# Designing an antibody Fv against a Bacteroidales acyl carrier protein

The target is an acyl carrier protein from Bacteroidales, one of the small proteins that shuttle growing chains during fatty acid synthesis. The site is mostly helical and combines hydrophobic, acidic and other polar side chains.

Target sequence: MTREDIIAKVNSLLAEEFEIEESEFAPDANLKDTLQLDSINLVDLIALVQFNYKVTIPVEDLKKIQTFDNLYDYIFEHQAA

Starting Fv: VH: EVQLQQSGAELVKPGSSVKISCKTSGDTFTDYIMNWVKQSHGKSLEWIGNIDGLNGVTRYNQKFKGKATLTVDKSSSTAYIQLNSLTSEDSAVYYCARNPRRLLARLLNPDNYWGQGTTLTVSS VL: DIVMTQSPASLSASVGDTVTITCRASEFIGATLTWYQQKQGGSPQLLVYAADRLADAVPSRFSGSGSGTQFSLKINRLQPEDFGTYYCQHISSKSSAFGGGTKLEIK

Backbone model:
Amino acid sequence: MTREDIIAKVNSLLAEEFEIEESEFAPDANLKDTLQLDSINLVDLIALVQFNYKVTIPVEDLKKIQTFDNLYDYIFEHQAA
Amino acid sequence: EVQLQQSGAELVKPGSSVKISCKTSGDTFTDYIMNWVKQSHGKSLEWIGNIDGLNGVTRYNQKFKGKATLTVDKSSSTAYIQLNSLTSEDSAVYYCARNPRRLLARLLNPDNYWGQGTTLTVSS
Amino acid sequence: DIVMTQSPASLSASVGDTVTITCRASEFIGATLTWYQQKQGGSPQLLVYAADRLADAVPSRFSGSGSGTQFSLKINRLQPEDFGTYYCQHISSKSSAFGGGTKLEIK
Repeated sequence: MTREDIIAKVNSLLAEEFEIEESEFAPDANLKDTLQLDSINLVDLIALVQFNYKVTIPVEDLKKIQTFDNLYDYIFEHQAA
Repeated sequence: EVQLQQSGAELVKPGSSVKISCKTSGDTFTDYIMNWVKQSHGKSLEWIGNIDGLNGVTRYNQKFKGKATLTVDKSSSTAYIQLNSLTSEDSAVYYCARNPRRLLARLLNPDNYWGQGTTLTVSS
Repeated sequence: DIVMTQSPASLSASVGDTVTITCRASEFIGATLTWYQQKQGGSPQLLVYAADRLADAVPSRFSGSGSGTQFSLKINRLQPEDFGTYYCQHISSKSSAFGGGTKLEIK
């Protein structure tokens, strides 16, 4: 998938799961603040990405993923061939 | 035990309306989205639309806008489909089928219950 | 709207055969793909959810695979009770779409 495709589909999945409008998903916005995540709901985000993109996010990589752009880049770089 | 019980078969005249019910027992109605599905004899399944059991928000397949109206009654755990301006092309089996509201819940949980179907026959 | 393209429309096979049914989505749906079996006179019954997870009590000779846009249902060592019609479905909060169905008949 292209990065543009990933952005469109990730935003759709997150909006559906967390019931937040896609218009609130600025690329440089913080994921946790925008999606109102706590430690439990962060696990839900990880699971959603794993299921739909077959991308594993190890615990050590979670700190790299703070903004929506960080998430899109992570999925793009780790998507299965 | 979760069950979706639909109202009985209907035989109606062209131009009339019908209302089919789908009652949920054994679980929390407001945690789910109720879908309605049409199956004409010998044909594939067609999605009509869905309704959120908590807030009543509806989504429709464009093919069925103006034909179908979906409602819920939370106090009786019942979803309804009303079909208007009936023609012979509306003769089919109509199913209700539920899924969890949350996308992740749908991926992790095989909660996918169907009603028994309601046969609608429209004839002159 | 998402269109699900299922093939073949019908399939003739013998007991003991292995068969594969395919479903293609018109756009990326991730893993949000369900497989059903419908026998004559009955409601659709869940076989596979989340593209590749077997529902409870479904025999292990059934398997689902795929993600993104391309999906398959495989039935190994076909049994007499496996004949019927199979459907794929995508469900979201906004819409749903069924494949056209595959009628599996005994040869």

All structures and binding effects here are computed by a prediction model, not measured in a laboratory. Numbering is sequential along each chain. Antibody residues are marked VH or VL, and unmarked residues are the target's.

At the start, CDR-H3 lays leucines against Leu13, Ala47, Leu48 and Phe51, while its arginines pair with Glu16, Glu17 and Glu19. VL reaches Met1, Lys9, Glu16 and the stretch from Phe51 to Lys54. Each design is made from the best design so far and compared with it.

## CDR-H3 and the neighbouring VL loops

Design 1 changes VH leucine 107 to methionine and VL serine 92 to arginine. The leucine rests on Phe51, and the serine only grazes Glu16. The pair is predicted to stabilize the complex, and both mutations carry forward. VH Met107 stays on Phe51, while VL Arg92 hydrogen-bonds to Ser12 and lies against Leu13. VH Leu104 gains Leu48, though VL Ser93 lets go of Glu16. Arginine's longer reach may explain the gain, but neither mutation is tested alone.

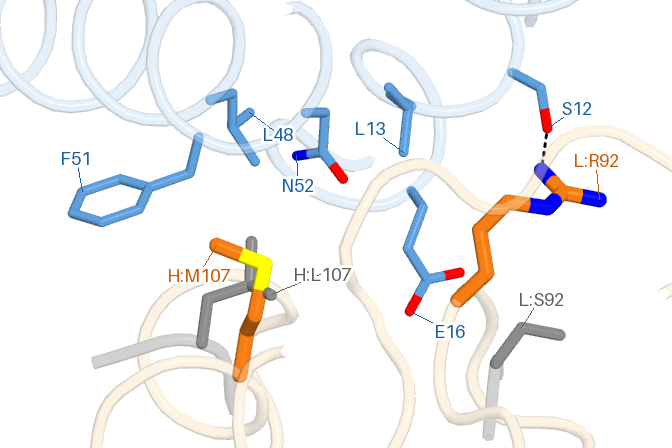
VL serine 92 to arginine and VH leucine 107 to methionine near Ser12, Leu13 and Phe51, with old side chains gray, new ones orange and target residues blue. These views use one predicted model apiece and draw its polar contacts as dashes; some don't hold up in repeat predictions, and the text doesn't count them.

Design 2 takes VH leucine 108 to tyrosine and VL phenylalanine 28 to lysine. The leucine touches Phe51, and the phenylalanine sits among Met1, Lys9 and Tyr53. Strong destabilization is predicted, and the pair is dropped. The model cannot place the antibody reliably. A lysine might be repelled by Lys9, or a tyrosine might crowd Phe51.

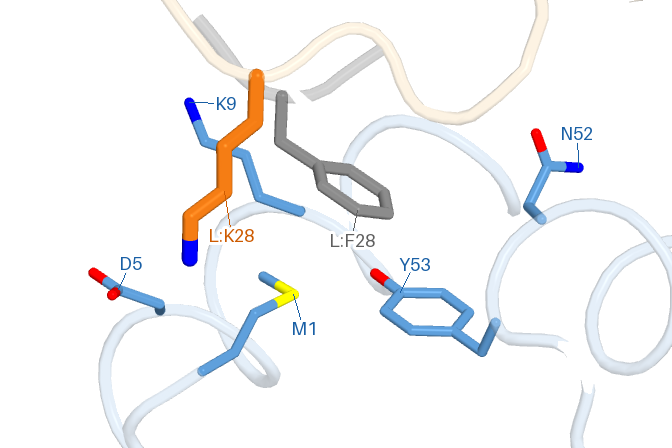
VL phenylalanine 28 to lysine, overlaid on the earlier pose beside Met1, Lys9 and Tyr53.

In design 3, VL glutamate 27 to serine accompanies VL arginine 92 to valine. The glutamate forms a salt bridge with Lys9, and the arginine contacts Ser12 and Leu13. These mutations are predicted to destabilize the complex greatly, so neither stays. No dependable binding geometry emerges. Both replacements are short and uncharged, and probably cannot maintain the polar contacts.

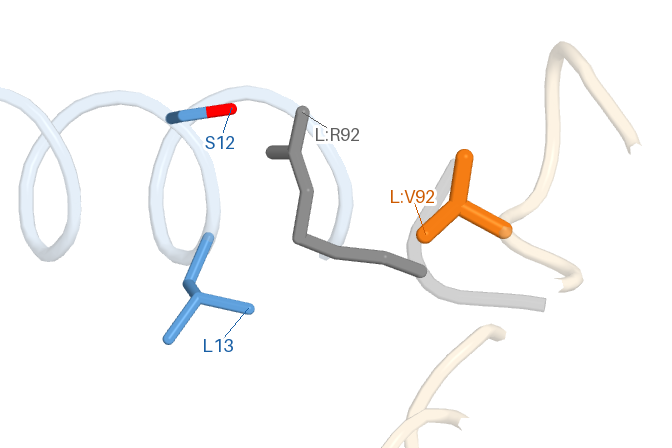
VL arginine 92 to valine, overlaid on the earlier pose beside Ser12 and Leu13.

## The middle of CDR-H3

Design 4 mutates VH leucine 103 to alanine, where the leucine nestles among Leu13, Glu16 and Leu48. This alone is predicted to destabilize the complex severely, and leucine is retained. The variant's placement is uncertain, but alanine likely leaves a hydrophobic hollow unfilled.

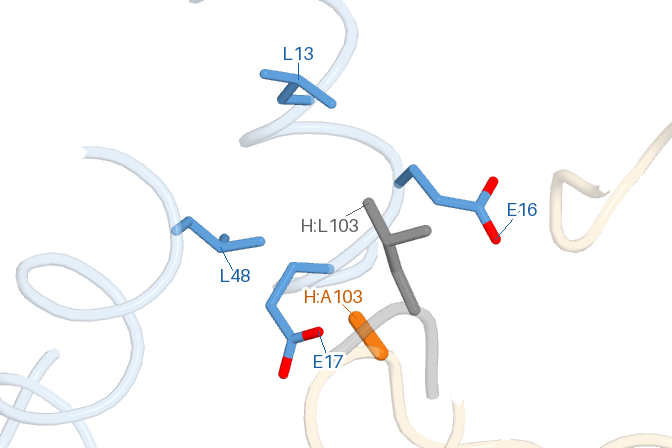
VH leucine 103 to alanine, overlaid on the earlier pose with Leu13, Glu16, Glu17 and Leu48.

Design 5 changes VH leucine 104 to isoleucine. The leucine touches Asp44, Ala47 and Leu48 and has a backbone hydrogen bond to Glu17. The mutation is predicted to stabilize the complex and joins the best design so far. Isoleucine keeps that bond, Asp44 and Leu48, and trades Ala47 for packing against Glu17 and Phe51. VL Arg92 and VL Ser93 also pick up Glu16. Branching nearer the backbone seems to fit this surface better at the same size.

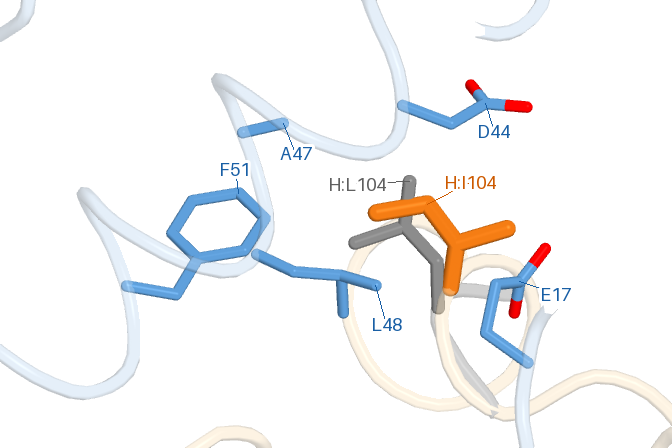
VH leucine 104 to isoleucine among Glu17, Asp44, Ala47, Leu48 and Phe51.

Design 6 tries VH arginine 106 to lysine at a salt bridge with Glu16. Predicted stability is essentially unchanged, so arginine stays. Lysine makes the same bridge, suggesting that the charge matters more than the group carrying it. Nearby, VH Arg102 gains packing against Glu17, and VH Arg101 loses its bridge to Glu19.

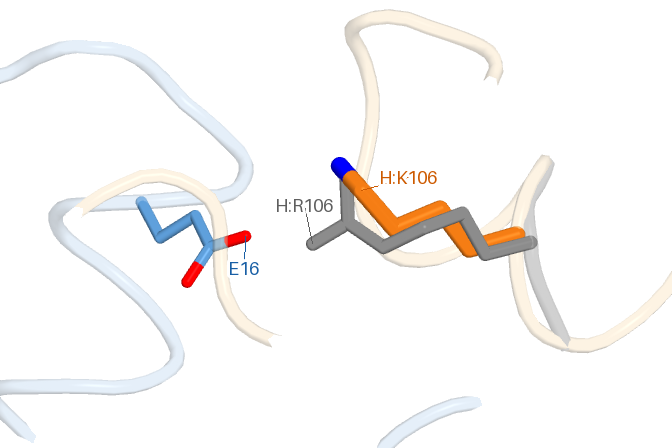
VH arginine 106 to lysine beside Glu16.

## CDR-L1 and the loops around Glu16 and Glu17

Design 7 changes VL isoleucine 29 to leucine, a position only lightly in contact with Asn52. The model predicts strong destabilization, and the mutation is discarded. Leucine touches Asn52 just as lightly, but VL Glu27 loses its bridge to Lys9, VH Ile104 leaves Phe51, and VL Arg92 loses its packing against Glu16. These distant losses suggest that the isoleucine supports the shape of the loop.

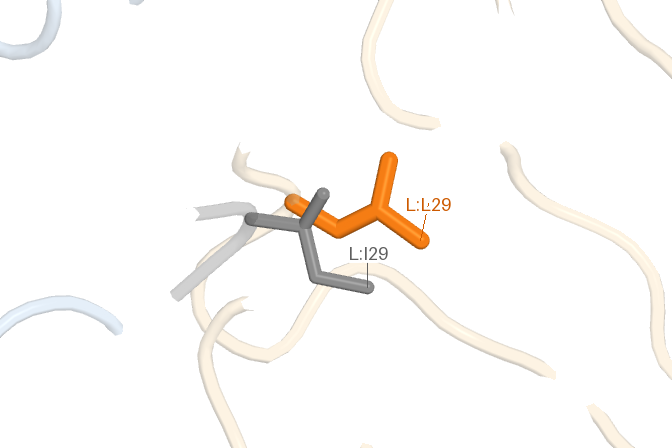
VL isoleucine 29 to leucine, with no target residue near enough to draw.

Design 8 combines VH leucine 103 to lysine with VL phenylalanine 28 to tryptophan. The leucine meets Leu13, Glu16 and Leu48 and bonds to Glu17 through its backbone, while the phenylalanine meets Met1, Lys9 and Tyr53. The combination is predicted to destabilize the complex heavily and is rejected. Its contacts cannot be assigned reliably. Burying a charge among leucines is probably costly, and the larger ring may also fit poorly.

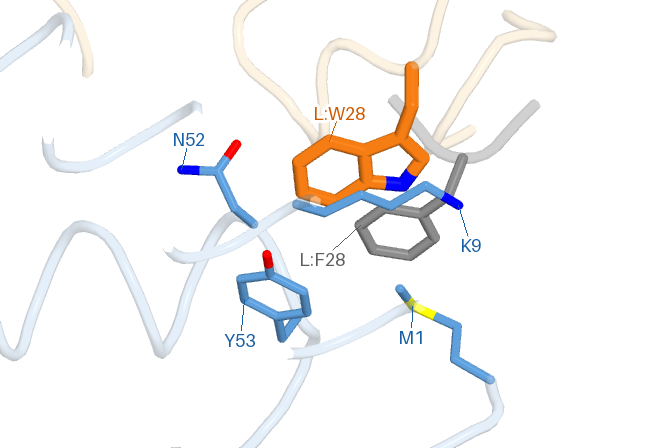
VL phenylalanine 28 to tryptophan near Met1, Lys9, Asn52 and Tyr53.

Design 9 takes VH arginine 102 to asparagine and VL serine 93 to asparagine. The arginine bridges to Glu17 and Asp44, and the serine hydrogen-bonds to Glu16 through backbone and side chain. A large destabilization is predicted, leaving the best design so far unchanged. The model settles on no clear arrangement. Losing the positive charge between these acidic residues is a plausible cause.

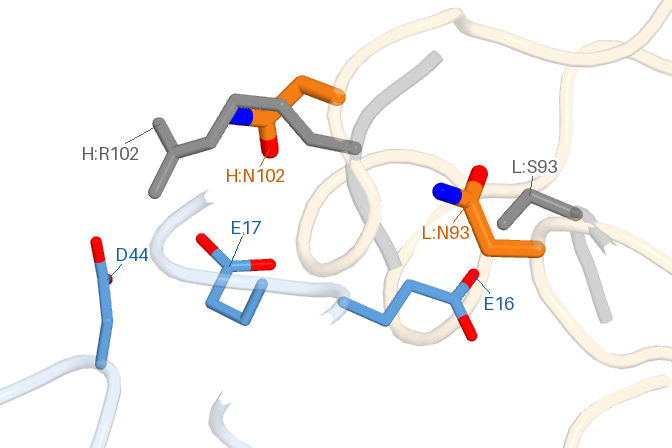
VH arginine 102 to asparagine and VL serine 93 to asparagine, overlaid on the earlier pose with Glu16, Glu17 and Asp44.

Design 10 mutates VL alanine 31 to isoleucine, where the backbone hydrogen-bonds to Asn52. This is predicted to destabilize the complex sharply, so alanine remains. There is no trustworthy structure to inspect, but a bulky side chain may keep the backbone from approaching Asn52.

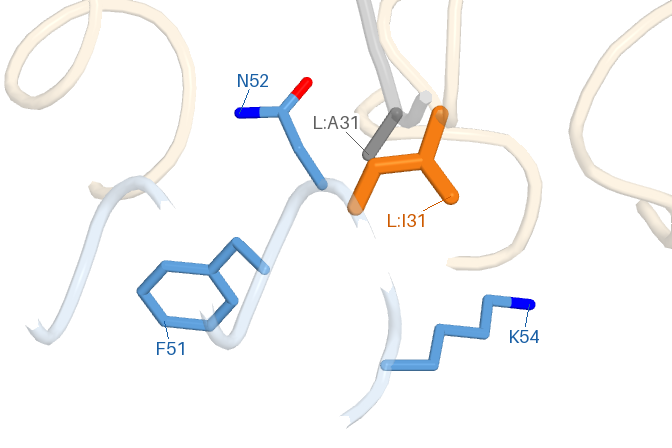
VL alanine 31 to isoleucine beside Phe51, Asn52 and Lys54.

Design 11 pairs VH isoleucine 104 to valine with VL arginine 92 to glutamate. The isoleucine contacts Glu17, Asp44, Leu48 and Phe51, while the arginine hydrogen-bonds to Ser12 and now bridges to Glu16. Together they are predicted to destabilize the complex, and both are dropped. Valine no longer reaches Phe51. VL Glu92 still bonds to Ser12 and pairs with Lys9, but sits close to the like-charged Glu16. VL Glu27 loses Lys9, and VH Met107 loses a contact with Asn52. Repulsion and reduced packing could both contribute.

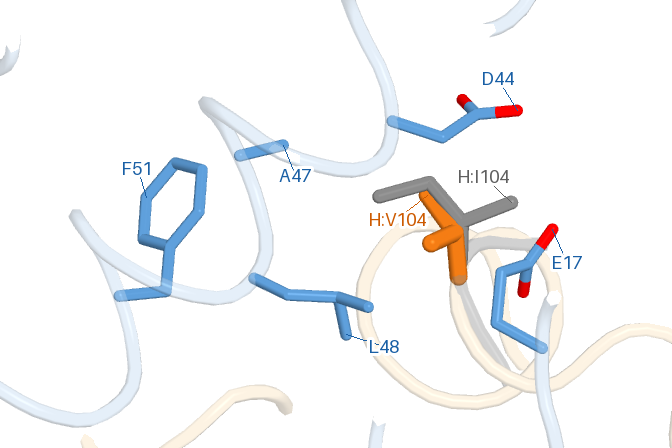
VH isoleucine 104 to valine among Glu17, Asp44, Leu48 and Phe51.

Design 12 makes VL serine 93 to asparagine alone, replacing the serine that hydrogen-bonds to Glu16. It is predicted to stabilize the complex and carries forward. Asparagine keeps the backbone bond and packing with Glu16 but lacks the side-chain bond, and VH Arg102 gains packing against Glu17. These contacts do not clearly explain the gain. The result does point to the loss of VH Arg102 as the problem in design 9.

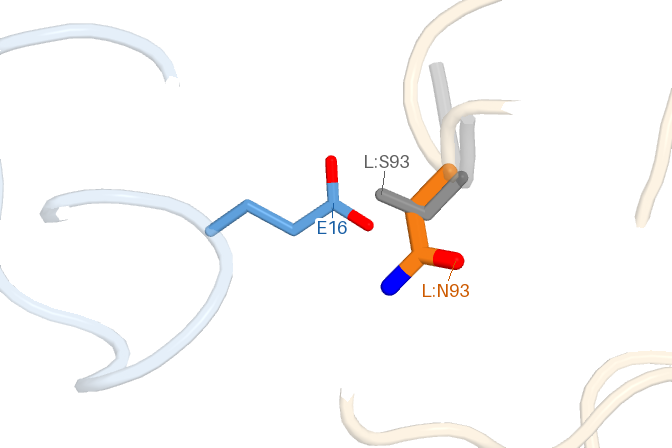
VL serine 93 to asparagine beside Glu16.

## The Phe51 to Tyr53 stretch and the Leu13 and Leu48 patch

Design 13 changes VL phenylalanine 28 to leucine and VL arginine 53 to leucine. The phenylalanine touches Met1, Lys9 and Tyr53, with a backbone bond to Lys9, and the arginine lies against Phe51. The prediction is a greatly destabilized complex, and neither mutation is kept. The binding geometry is unresolved. Leucine offers neither a flat ring beside Tyr53 nor a cation beside Phe51, and either loss might matter.

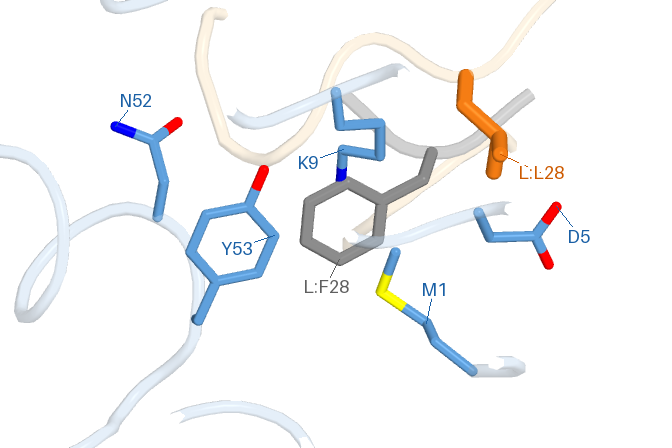
VL phenylalanine 28 to leucine near Met1, Lys9 and Tyr53.

In design 14, VH leucine 103 to valine comes with VL glycine 30 to alanine. The leucine sits against Leu13 and Leu48, and the glycine skims Asn52. The pair is predicted to destabilize the complex strongly and is set aside. No reliable placement results. Valine may be too short for the patch, or CDR-L1 may need glycine's backbone freedom.

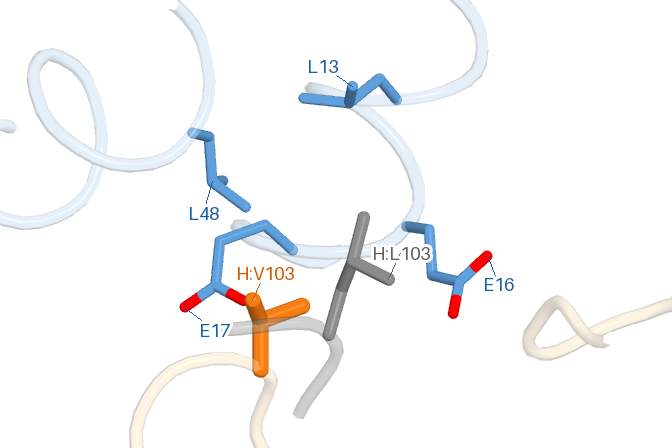
VH leucine 103 to valine, overlaid on the earlier pose with Leu13, Glu16, Glu17 and Leu48.

Design 15 takes VH leucine 103 to phenylalanine and VL threonine 32 to isoleucine. The leucine contacts Leu13 and Leu48, while the threonine scarcely reaches Asn52. Severe destabilization is predicted, so the pair is not adopted. The model gives no dependable contacts, though a rigid ring may be too large for the leucine's space.

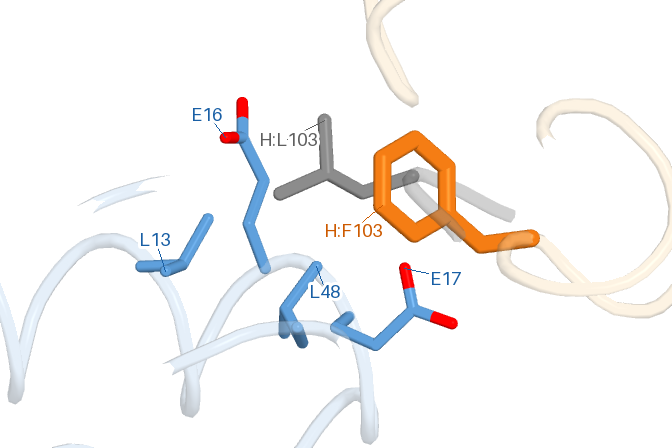
VH leucine 103 to phenylalanine among Leu13, Glu16, Glu17 and Leu48.

Design 16 combines VL phenylalanine 28 to histidine with VL threonine 32 to isoleucine. The phenylalanine contacts Met1, Lys9 and Tyr53, and the threonine brushes Asn52. These mutations are predicted to stabilize the complex, and both are kept. Histidine holds Met1 and Tyr53 but gives up Lys9, while isoleucine now rests against Asn52. That packing may help, though the effects are not separated. Since VL Ile32 is tolerated here, VH Phe103 is the likelier cause of the loss in design 15.

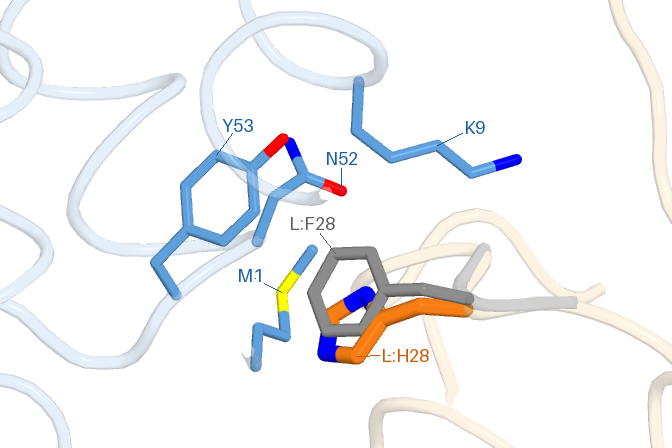
VL phenylalanine 28 to histidine near Met1, Lys9, Asn52 and Tyr53.

## The whole interface

Design 16 is the best overall, with a complex predicted to be far more stable than the starting one. It carries VH Ile104, VH Met107, VL His28, VL Ile32, VL Arg92 and VL Asn93.

Final Fv: VH: EVQLQQSGAELVKPGSSVKISCKTSGDTFTDYIMNWVKQSHGKSLEWIGNIDGLNGVTRYNQKFKGKATLTVDKSSSTAYIQLNSLTSEDSAVYYCARNPRRLIARMLNPDNYWGQGTTLTVSS VL: DIVMTQSPASLSASVGDTVTITCRASEHIGAILTWYQQKQGGSPQLLVYAADRLADAVPSRFSGSGSGTQFSLKINRLQPEDFGTYYCQHIRNKSSAFGGGTKLEIK

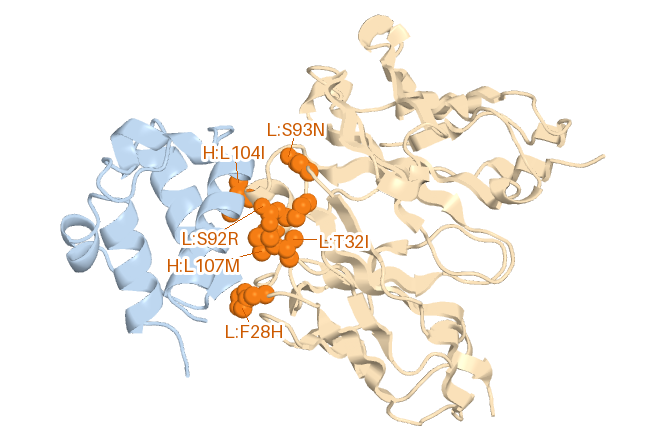
The final complex, with the target pale blue, the antibody pale orange and side chains that differ from the start as orange spheres.

The predictions favor a closely fitted hydrophobic centre: VH Leu103 against Leu13 and Leu48, and VH Ile104 spanning Leu48 and Phe51, with VH Met107 and VH Leu108 also covering Phe51. Around it, they favor positive charges facing the acidic residues, with VH Arg102 at Glu17 and Asp44, and VL Arg92 and either arginine or lysine at VH 106 near Glu16. Asparagine is preferred to serine at VL 93.

In CDR-L1, the favored designs have a modest ring at VL 28 beside Met1 and Tyr53, VL Glu27 opposite Lys9, and VL Ile32 against Asn52, although this evidence comes from paired mutations. The predictions argue against replacing VH Leu103, removing the charge of VH Arg102, adding bulk at VL Ala31 and, less certainly, placing an acid beside Glu16. They also favor keeping VL Ile29, which appears to matter despite hardly meeting the target.